User: How does this antibody Fv sit on its target, a UbiC transcription regulator-associated domain protein?

Target: MISFDKINPTSEIQSALNLSTSDSVFKLVRLRYVDTAPIVEVTTYIPTKLVPDLNKIDFSQASLYDELRKRNLPVTHVTRKLEVKKASSTISKTLKIKENDPVFYFHSYGDTKKDQKIEYSIATYRGDLNSFIIDLNIN

Starting design: VH: QVQLVQSGAEVKKPGASVKVSCKASGYTAFINLAHWVRQAPGQGLEWMGYILMNNGETKYNEKFKGKATMTSDTSASTAYMELSSLRSDDTAVYYCAREDLFFPFGFAYWGQGTTVTVSS VL: DIVMTQSPSTLSASVGDRVTITCKASQSIGDELAWYQQKPGKAPKLLISDVALLASGVPSRFSGSGSGTEFTLTISSLQPDDFATYFCQQLKKSPYTFGQGTKLEIK

The predicted pose of the binder on its target:
């Protein structure tokens, strides 16, 4: 875990989570490694009104998904949008790559069982360490 | 859907070597690491190491240094593991495994396993 | 190396029972814990990542919980398909060690 904060949602976050300007979100930033190599930075936004007590949790030890499940808000459906972007100066330092190196930039939109939006996340992956395989049968 | 397809079973004599392959195909997004896992008969799972498919960098469990050599062929989406100087206690099932890009703290994809039998 | 210790080693239970399998790490691993199911002659199957995130297609009767050094896998109502061996694995630090396994048998 890098950080955990409470913020006012940007218009992007409001649209992703069906929130208004009067709402707030928790922002959880995590950096994931394979050994010493950083592979992805994940920023997760969660509506505070659904889980007001999350700011009391130590996410360096606790699982976000366990905490959501305990509150009967499990993520059960995810939609993802992929973009390819150039690394910003901030992302390049975090992921130990050069500024403008290619990154996979994933938007993830998580719903709970009641079609309630619970999670919006942005995962930024190093482009040099990740790949897609698409193997299609053409009829 | 994704498949990890491993090479077939091998029977070897002590002192020989064997090279196991693991080819990825189908639709998926991988973290570009391939892991190898050993399971001796009637025993649990042992992580052997990983290879970074893009550049060939490896990390070995110390237990298997000098025994296993991992390589890759990125153009064929294939990882290899060679076991050298085989002994009877190298008899095991050897799995390749890979993480999903979205679930990186778990081996979401496993090969079917390659049985290596070392007998005199 | 981080040692992962499962308990019990063998568990006998009946269809419909609620069972809990425990995994203890020799040092803190945060939330970097996965659970696998393995049936005889088959590769392991990922059940849970990040302590509690169900893998695709895993029935909701499976759940995971825990943090730091102690973790549990719970099956709320056993089905015939659930009799298998279960492994935990830490992914915090290489070597990425597994627990010794828990064999879940029909009573």
């Amino acid at each position: 875990m890098i950080s955990f904060d409470k913020i006012n949602p940007t218009s992007e976050i409001q649209s992703a989570l069906n929130l208004s300007t009067s709402d707030s979100v928790f922002k959880l930033v995590r950096l994931r490694y394979v050994d010493t190599a950083p592979i992805v930075e994940v920023t997760t936004y969660i509506p505070t009104k659904l889980v007001p007590d999350l700011n009391k949790i130590d996410f360096s030890q606790a699982s976000l998904y366990d905490e959501l499940r305990k509150r009967n808000l499990p993520v059960t459906h995810v939609t993802r949008k992929l973009e390819v972007k150039k690394a910003s100066s901030t992302i390049s330092k975090t992921l130990k790559i050069k500024e403008n190196d290619p990154v996979f930039y994933f938007h993830s939109y998580g719903d709970t069982k009641k079609d309630q939006k619970i999670e919006y996340s942005i995962a930024t992956y190093r482009g040099d360490l990740n790949s897609f395989i698409i193997d299609l049968n053409i009829n | 859907q994704v498949q990890l397809v491993q090479s077939g079973a091998e029977v070897k004599k002590p002192g020989a070597s064997v090279k196991v392959s693991c080819k990825a195909s189908g639709y998926t997004a991988f973290i570009n690491l391939a892991h190898w896992v050993r399971q001796a008969p009637g025993q649990g799972l042992e992580w052997m190491g990983y290879i970074l498919m893009n550049n060939g960098e490896t990390k070995y469990n110390e237990k298997f240094k000098g025994k296993a050599t991992m390589t890759s062929d990125t153009s064929a989406s294939t990882a290899y593991m060679e076991l050298s100087s085989l002994r009877s206690d190298d008899t095991a099932v050897y799995y390749c495994a890979r993480e999903d890009l979205f679930f990186p703290f778990g081996f979401a994809y496993w090969g079917q396993g390659t049985t290596v039998t070392v007998s005199s | 190396d981080i040692v992962m210790t499962q308990s019990p080693s063998t568990l006998s239970a009946s269809v419909g029972d609620r069972v809990t399998i425990t995994c203890k790490a020799s040092q803190s691993i945060g939330d970097e814990l996965a659970w696998y199911q393995q049936k005889p002659g088959k590769a392991p199957k990922l059940l849970i990542s990040d302590v509690a995130l169900l893998a695709s297609g895993v029935p909701s009767r499976f759940s995971g919980s825990g943090s730091g050094t102690e973790f549990t896998l719970t099956i709320s109502s056993l089905q015939p398909d659930d009799f298998a061996t279960y492994f935990c694995q830490q992914l915090k630090k290489s070597p990425y060690t597994f627990g010794q396994g828990t064999k879940l048998e029909i009573k």

Reply: All structures and outcomes here are computed predictions, not measurements. HC and LC mark the binder's heavy and light chains, unprefixed residues are the target's, and numbering is sequential along each chain.

CDR-H1 pairs its backbone with L129, S131 and I133, like an added strand. In CDR-H3, HC L101 and HC F102 lie against an aromatic patch around F106. CDR-L2 covers Y65 and D66, while HC Y50, LC S94 and LC Y96 hydrogen-bond to D35.

User: Does LC A52R weaken or strengthen the grip?

Reply: Neither, the predicted grip is essentially unchanged. The CDR-L2 alanine rests on Y65 and D66, whereas the long arginine lies against S60. The pose shifts and CDR-H1 trades some contacts for others, which may even out. The start remains the working design.

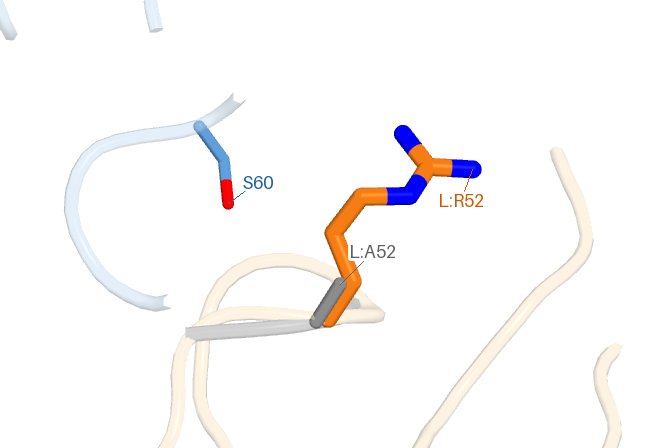
LC A52R near S60, with the old binder laid onto the new pose, the old side chain gray, the new one orange and the target blue. Dashes in these pictures mark polar contacts in a single prediction; only those that persist from model to model count as bonds in the text.

User: Does the HC G26E + HC L52S variant hold on more tightly?

Reply: Seemingly not; its modelled grip loosens. In CDR-H1, glutamate loses the glycine's backbone hydrogen bond to D135, perhaps because like charges repel. In CDR-H2, serine gives up the leucine's faint contact with L129. Either swap could be responsible, and neither is kept.

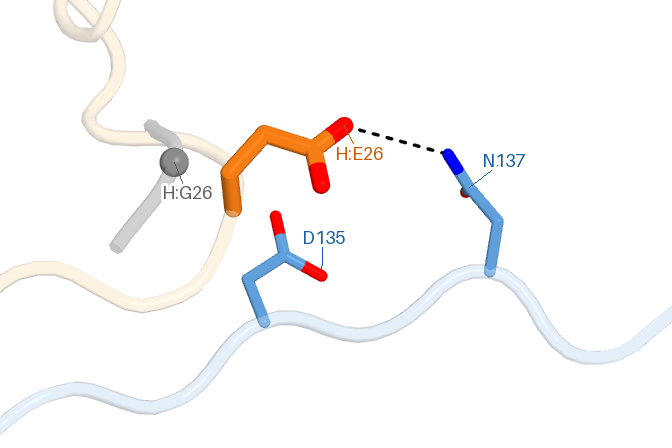
HC G26E with D135 and N137.

User: Would HC F105A + LC Y96W outcompete the working design?

Reply: Plausibly not; they are predicted to be evenly matched. Alanine removes a CDR-H3 ring from R32, and in CDR-L3 tryptophan trades a hydrogen bond to the D35 backbone for packing against V34. The swaps may offset each other or both matter little. The working design stands.

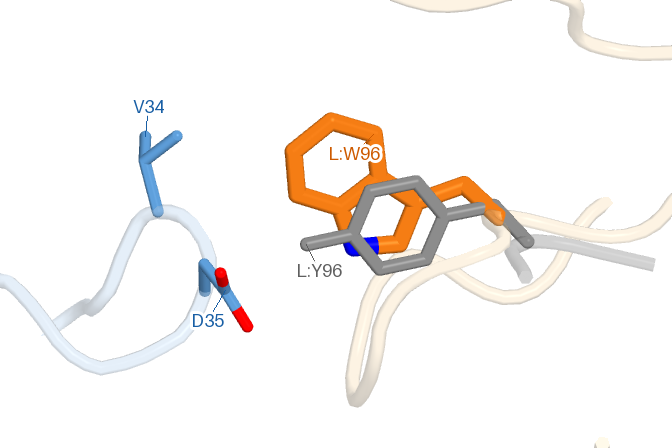
LC Y96W with V34 and D35.

User: What would you anticipate from HC L52W?

Reply: An improvement in predicted binding. Leucine only grazes L129, but tryptophan spans both V34 and L129, so its broad ring probably covers hydrophobic surface that leucine leaves open. LC S94 also gains a backbone hydrogen bond to D35. This variant becomes the working design.

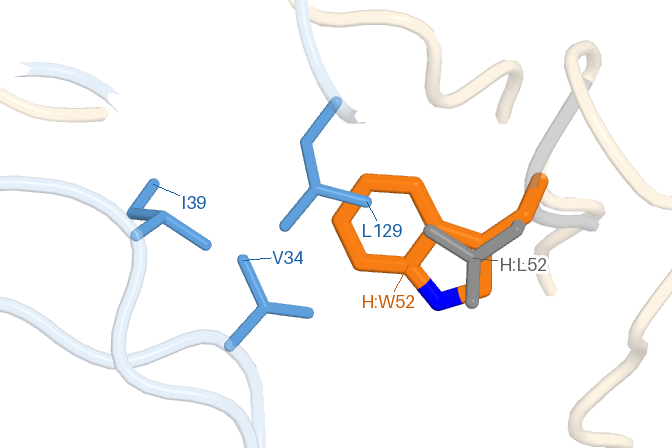
HC L52W with V34, I39 and L129.

User: Does HC W52V + HC P104F weaken binding?

Reply: Yes, it is predicted to. Valine loses V34 and scarcely reaches L129. In CDR-H3, phenylalanine meets V40, V42 and Y125 where proline has no lasting contact, but that apparently cannot make up for the missing tryptophan. Both swaps are dropped.

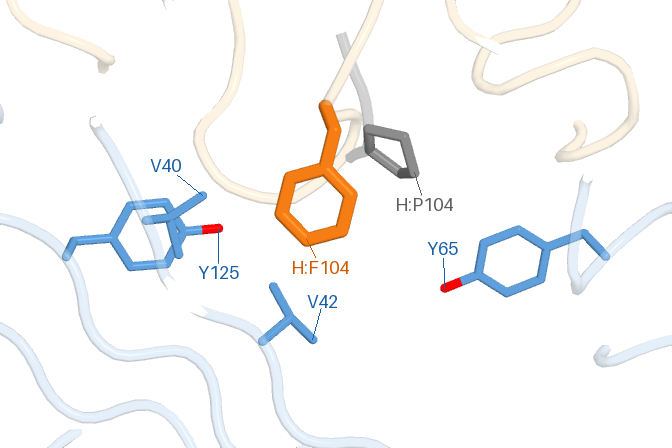
HC P104F with V40, V42, Y65 and Y125.

User: Is the effect of HC W52I on affinity positive, negative or null?

Reply: Negative, as computed. Isoleucine keeps L129 but lets go of V34. This lone swap suggests that being hydrophobic is not enough here, and that the side chain needs the breadth to reach both. Tryptophan stays.

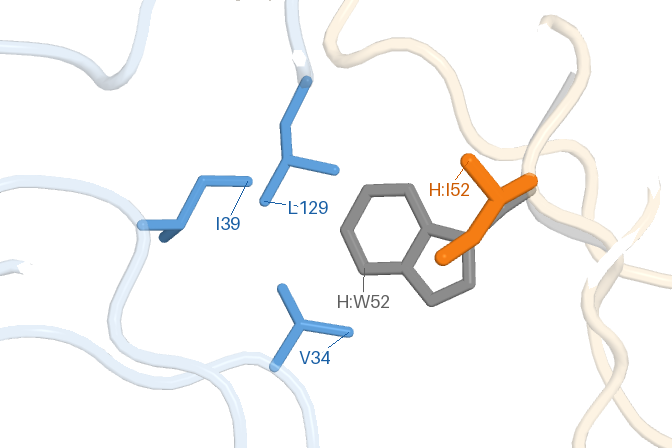
HC W52I with V34, I39 and L129.

User: Does HC F105E + LC S94A strengthen or weaken the grip?

Reply: It weakens the predicted grip. Glutamate stays against R32 and adds a salt bridge to it, but LC D50 loses its own bridge to that arginine. Alanine drops both of the serine's hydrogen bonds to D35, and HC Y50 releases D35 too. A new salt bridge from HC K59 to D35 seems insufficient compensation, and the pair is set aside.

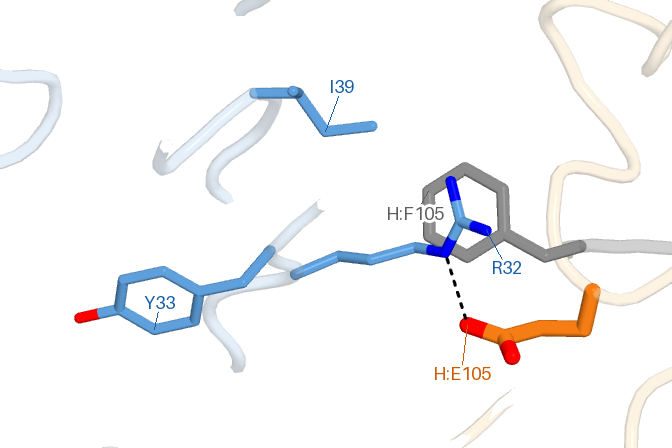
HC F105E with R32, Y33 and I39.

User: Does HC I31N + LC S94Y hold the target more tightly?

Reply: Seemingly not; the computed hold is looser. HC position 31 only brushes the target with either residue. Tyrosine leans on D35 in place of the serine's hydrogen bonds, and HC Y50 and LC Y96 each lose a bond there too. That disrupted network is the likelier cause, though the swaps are not separated. Neither is kept.

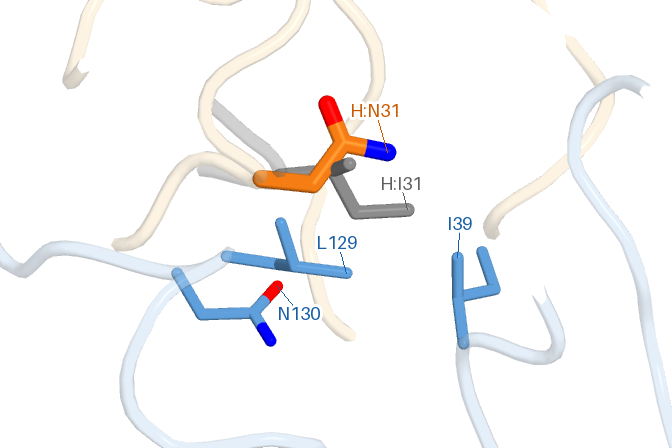
HC I31N with I39, L129 and N130.

User: Would HC T28L + HC F102W beat the working design to the target?

Reply: Plausibly not; their predicted binding is about equal. Tryptophan keeps the phenylalanine's packing on R80 and F106 and adds a backbone hydrogen bond to R80. Leucine loses the threonine's backbone pairing with I133, and other CDR-H1 bonds go as well. Gain and loss may cancel, and nothing is carried forward.

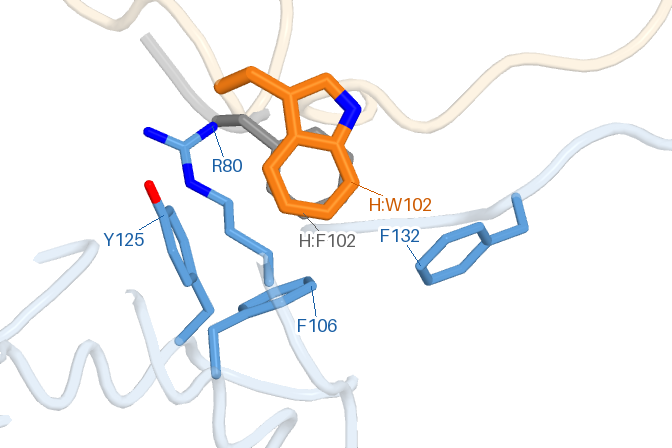
HC F102W with R80, F106, Y125 and F132.

User: What would you expect from LC S94H?

Reply: A decline in modelled binding. Histidine still hydrogen-bonds to D35, but the serine's backbone bond is gone, along with bonds from HC Y50 and LC Y96. Since the alanine and tyrosine variants also fall behind, this spot probably suits a residue that is both small and polar. Serine stays.

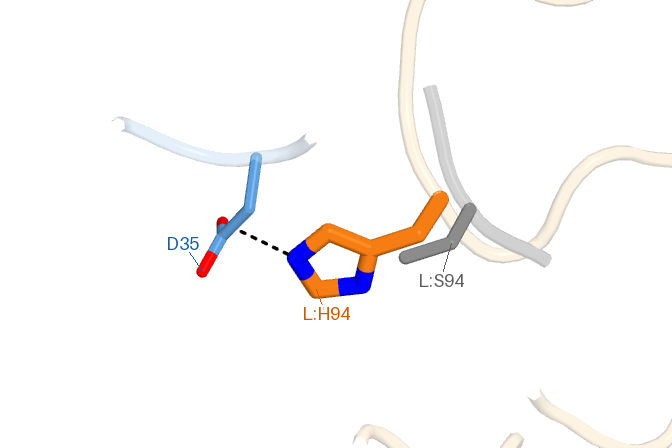
LC S94H with D35.

User: Does HC E57D + HC E99D weaken binding?

Reply: No, it is predicted to strengthen it. These acids, in CDR-H2 and CDR-H3 respectively, each shorten by one carbon, and neither has a steady target contact before or after. HC W52 picks up I39, but the contacts do not really explain the gain. Both swaps join the working design.

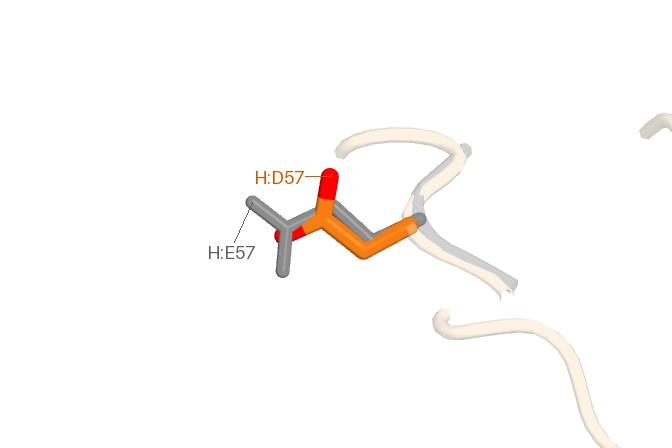
HC E57D, with no target residue close enough to draw.

User: Is HC L101F + LC L53Y positive, negative or null for affinity?

Reply: Positive, by prediction. Phenylalanine keeps F106, N130 and the backbone hydrogen bond to Y125, while exchanging packing on Y125 and F132 for F104. In CDR-L2, tyrosine sits on Y65 as leucine does, and HC F103 now reaches Y65 too. Rings plausibly suit these aromatic surroundings, though neither swap can be credited alone. Both are carried forward.

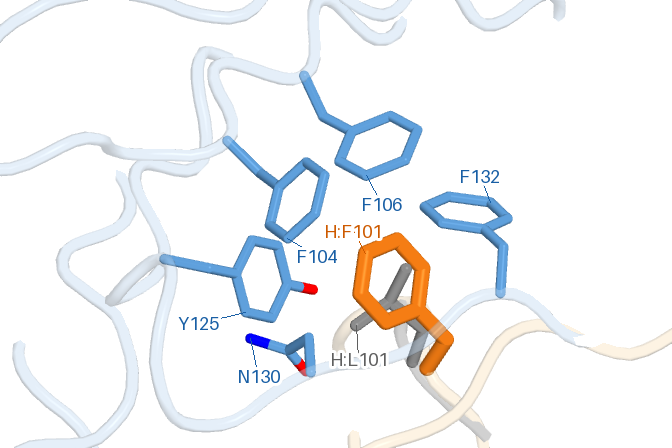
HC L101F with F104, F106, Y125, N130 and F132.

User: Does HC G26N + HC K59I tighten or loosen the grip?

Reply: It loosens the predicted grip. Asparagine loses the glycine's backbone bond to D135, and HC F103 comes off Y65, while HC position 59 only skims D35 either way. Asparagine is neutral, so glycine's backbone freedom may explain HC position 26 better than charge does. The working design is unchanged.

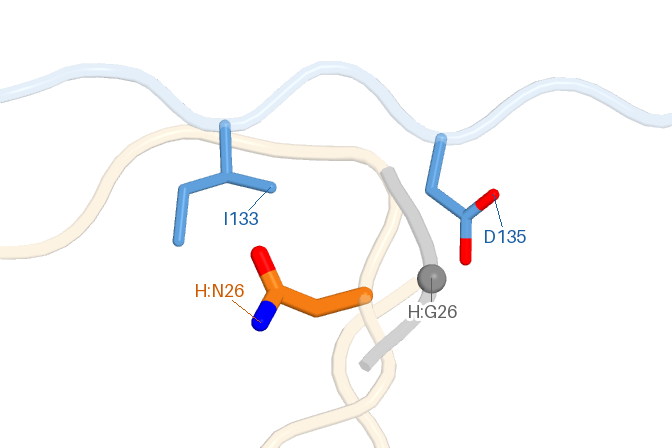
HC G26N with I133 and D135.

User: Does the HC G26H + LC A52K variant hold on more firmly?

Reply: Seemingly not; its modelled grip is far weaker. Histidine loses D135, and lysine leaves the alanine's place on Y65 and D66 for S60. The pose shifts, and CDR-H1 loses backbone pairing with S131 and L129. Arginine at LC position 52 moves similarly without a net cost, so a long side chain there is unlikely to be the whole story. Neither swap is kept.

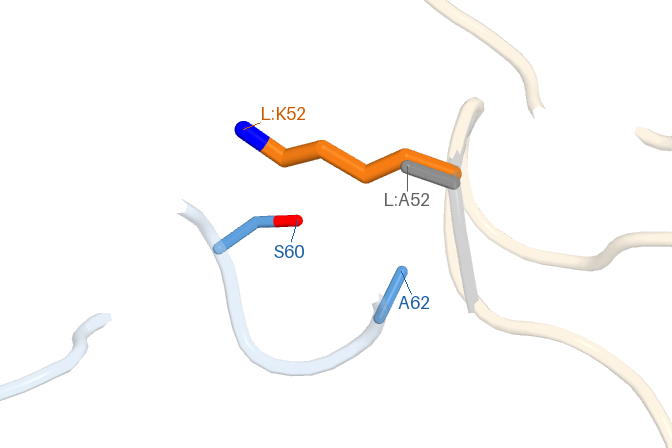
LC A52K with S60 and A62, the old binder laid onto the new pose.

User: Would HC W52I + HC F102L outcompete the working design?

Reply: No, it is expected to lose. Isoleucine gives up V34 and I39 and hardly meets L129, echoing its setback as a single swap. Leucine retains the phenylalanine's contacts with R80 and F106, so its share is unclear. The working design stands.

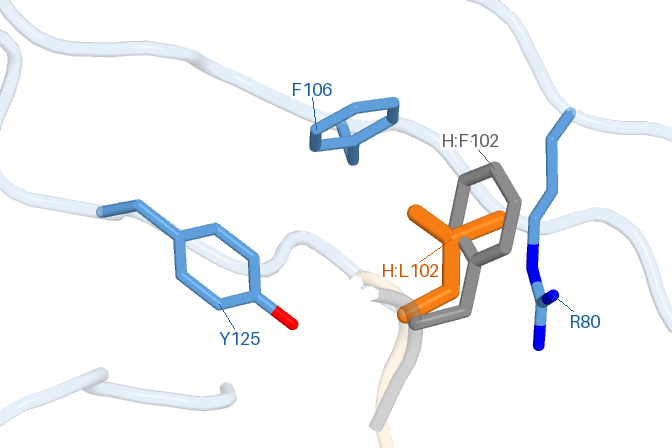
HC F102L with R80, F106 and Y125.

User: Which design is best overall?

Reply: The one carrying HC L52W + HC E57D + HC E99D + HC L101F + LC L53Y. It is predicted to bind far better than the start, with a confidently modelled interface.

Final design: VH: QVQLVQSGAEVKKPGASVKVSCKASGYTAFINLAHWVRQAPGQGLEWMGYIWMNNGDTKYNEKFKGKATMTSDTSASTAYMELSSLRSDDTAVYYCARDDFFFPFGFAYWGQGTTVTVSS VL: DIVMTQSPSTLSASVGDRVTITCKASQSIGDELAWYQQKPGKAPKLLISDVAYLASGVPSRFSGSGSGTEFTLTISSLQPDDFATYFCQQLKKSPYTFGQGTKLEIK

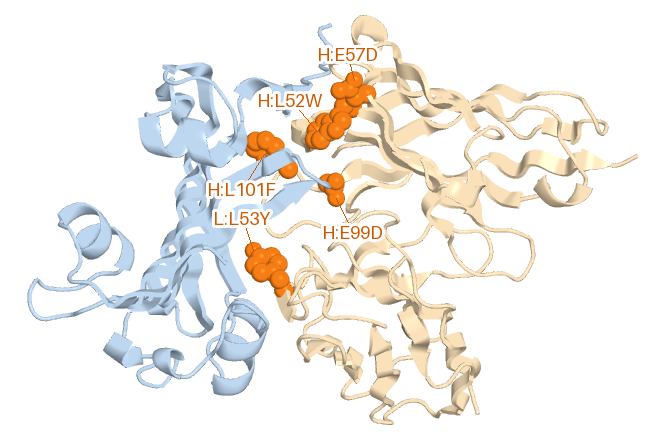
The whole final complex, with the target pale blue, the binder pale orange and side chains that differ from the start as orange spheres.

User: What does this target want from a binder?

Reply: The predictions favor a broad aromatic side chain at HC position 52, covering V34, I39 and L129, and a small hydrogen-bonding serine at LC position 94, holding D35 alongside HC Y50 and LC Y96. Single swaps support both preferences.

With less certainty, they favor rings at HC position 101, against F104 and F106, and LC position 53, against Y65. They also favor glycine at HC position 26, beside a CDR-H1 backbone paired with L129, S131 and I133. LC D50 supplies an acid for R32, and the aspartates at HC positions 57 and 99 help as a pair for unclear reasons.

They argue against smaller side chains at HC position 52, against replacing HC G26 or LC S94, and against adding a salt bridge or packing contact at the expense of established ones.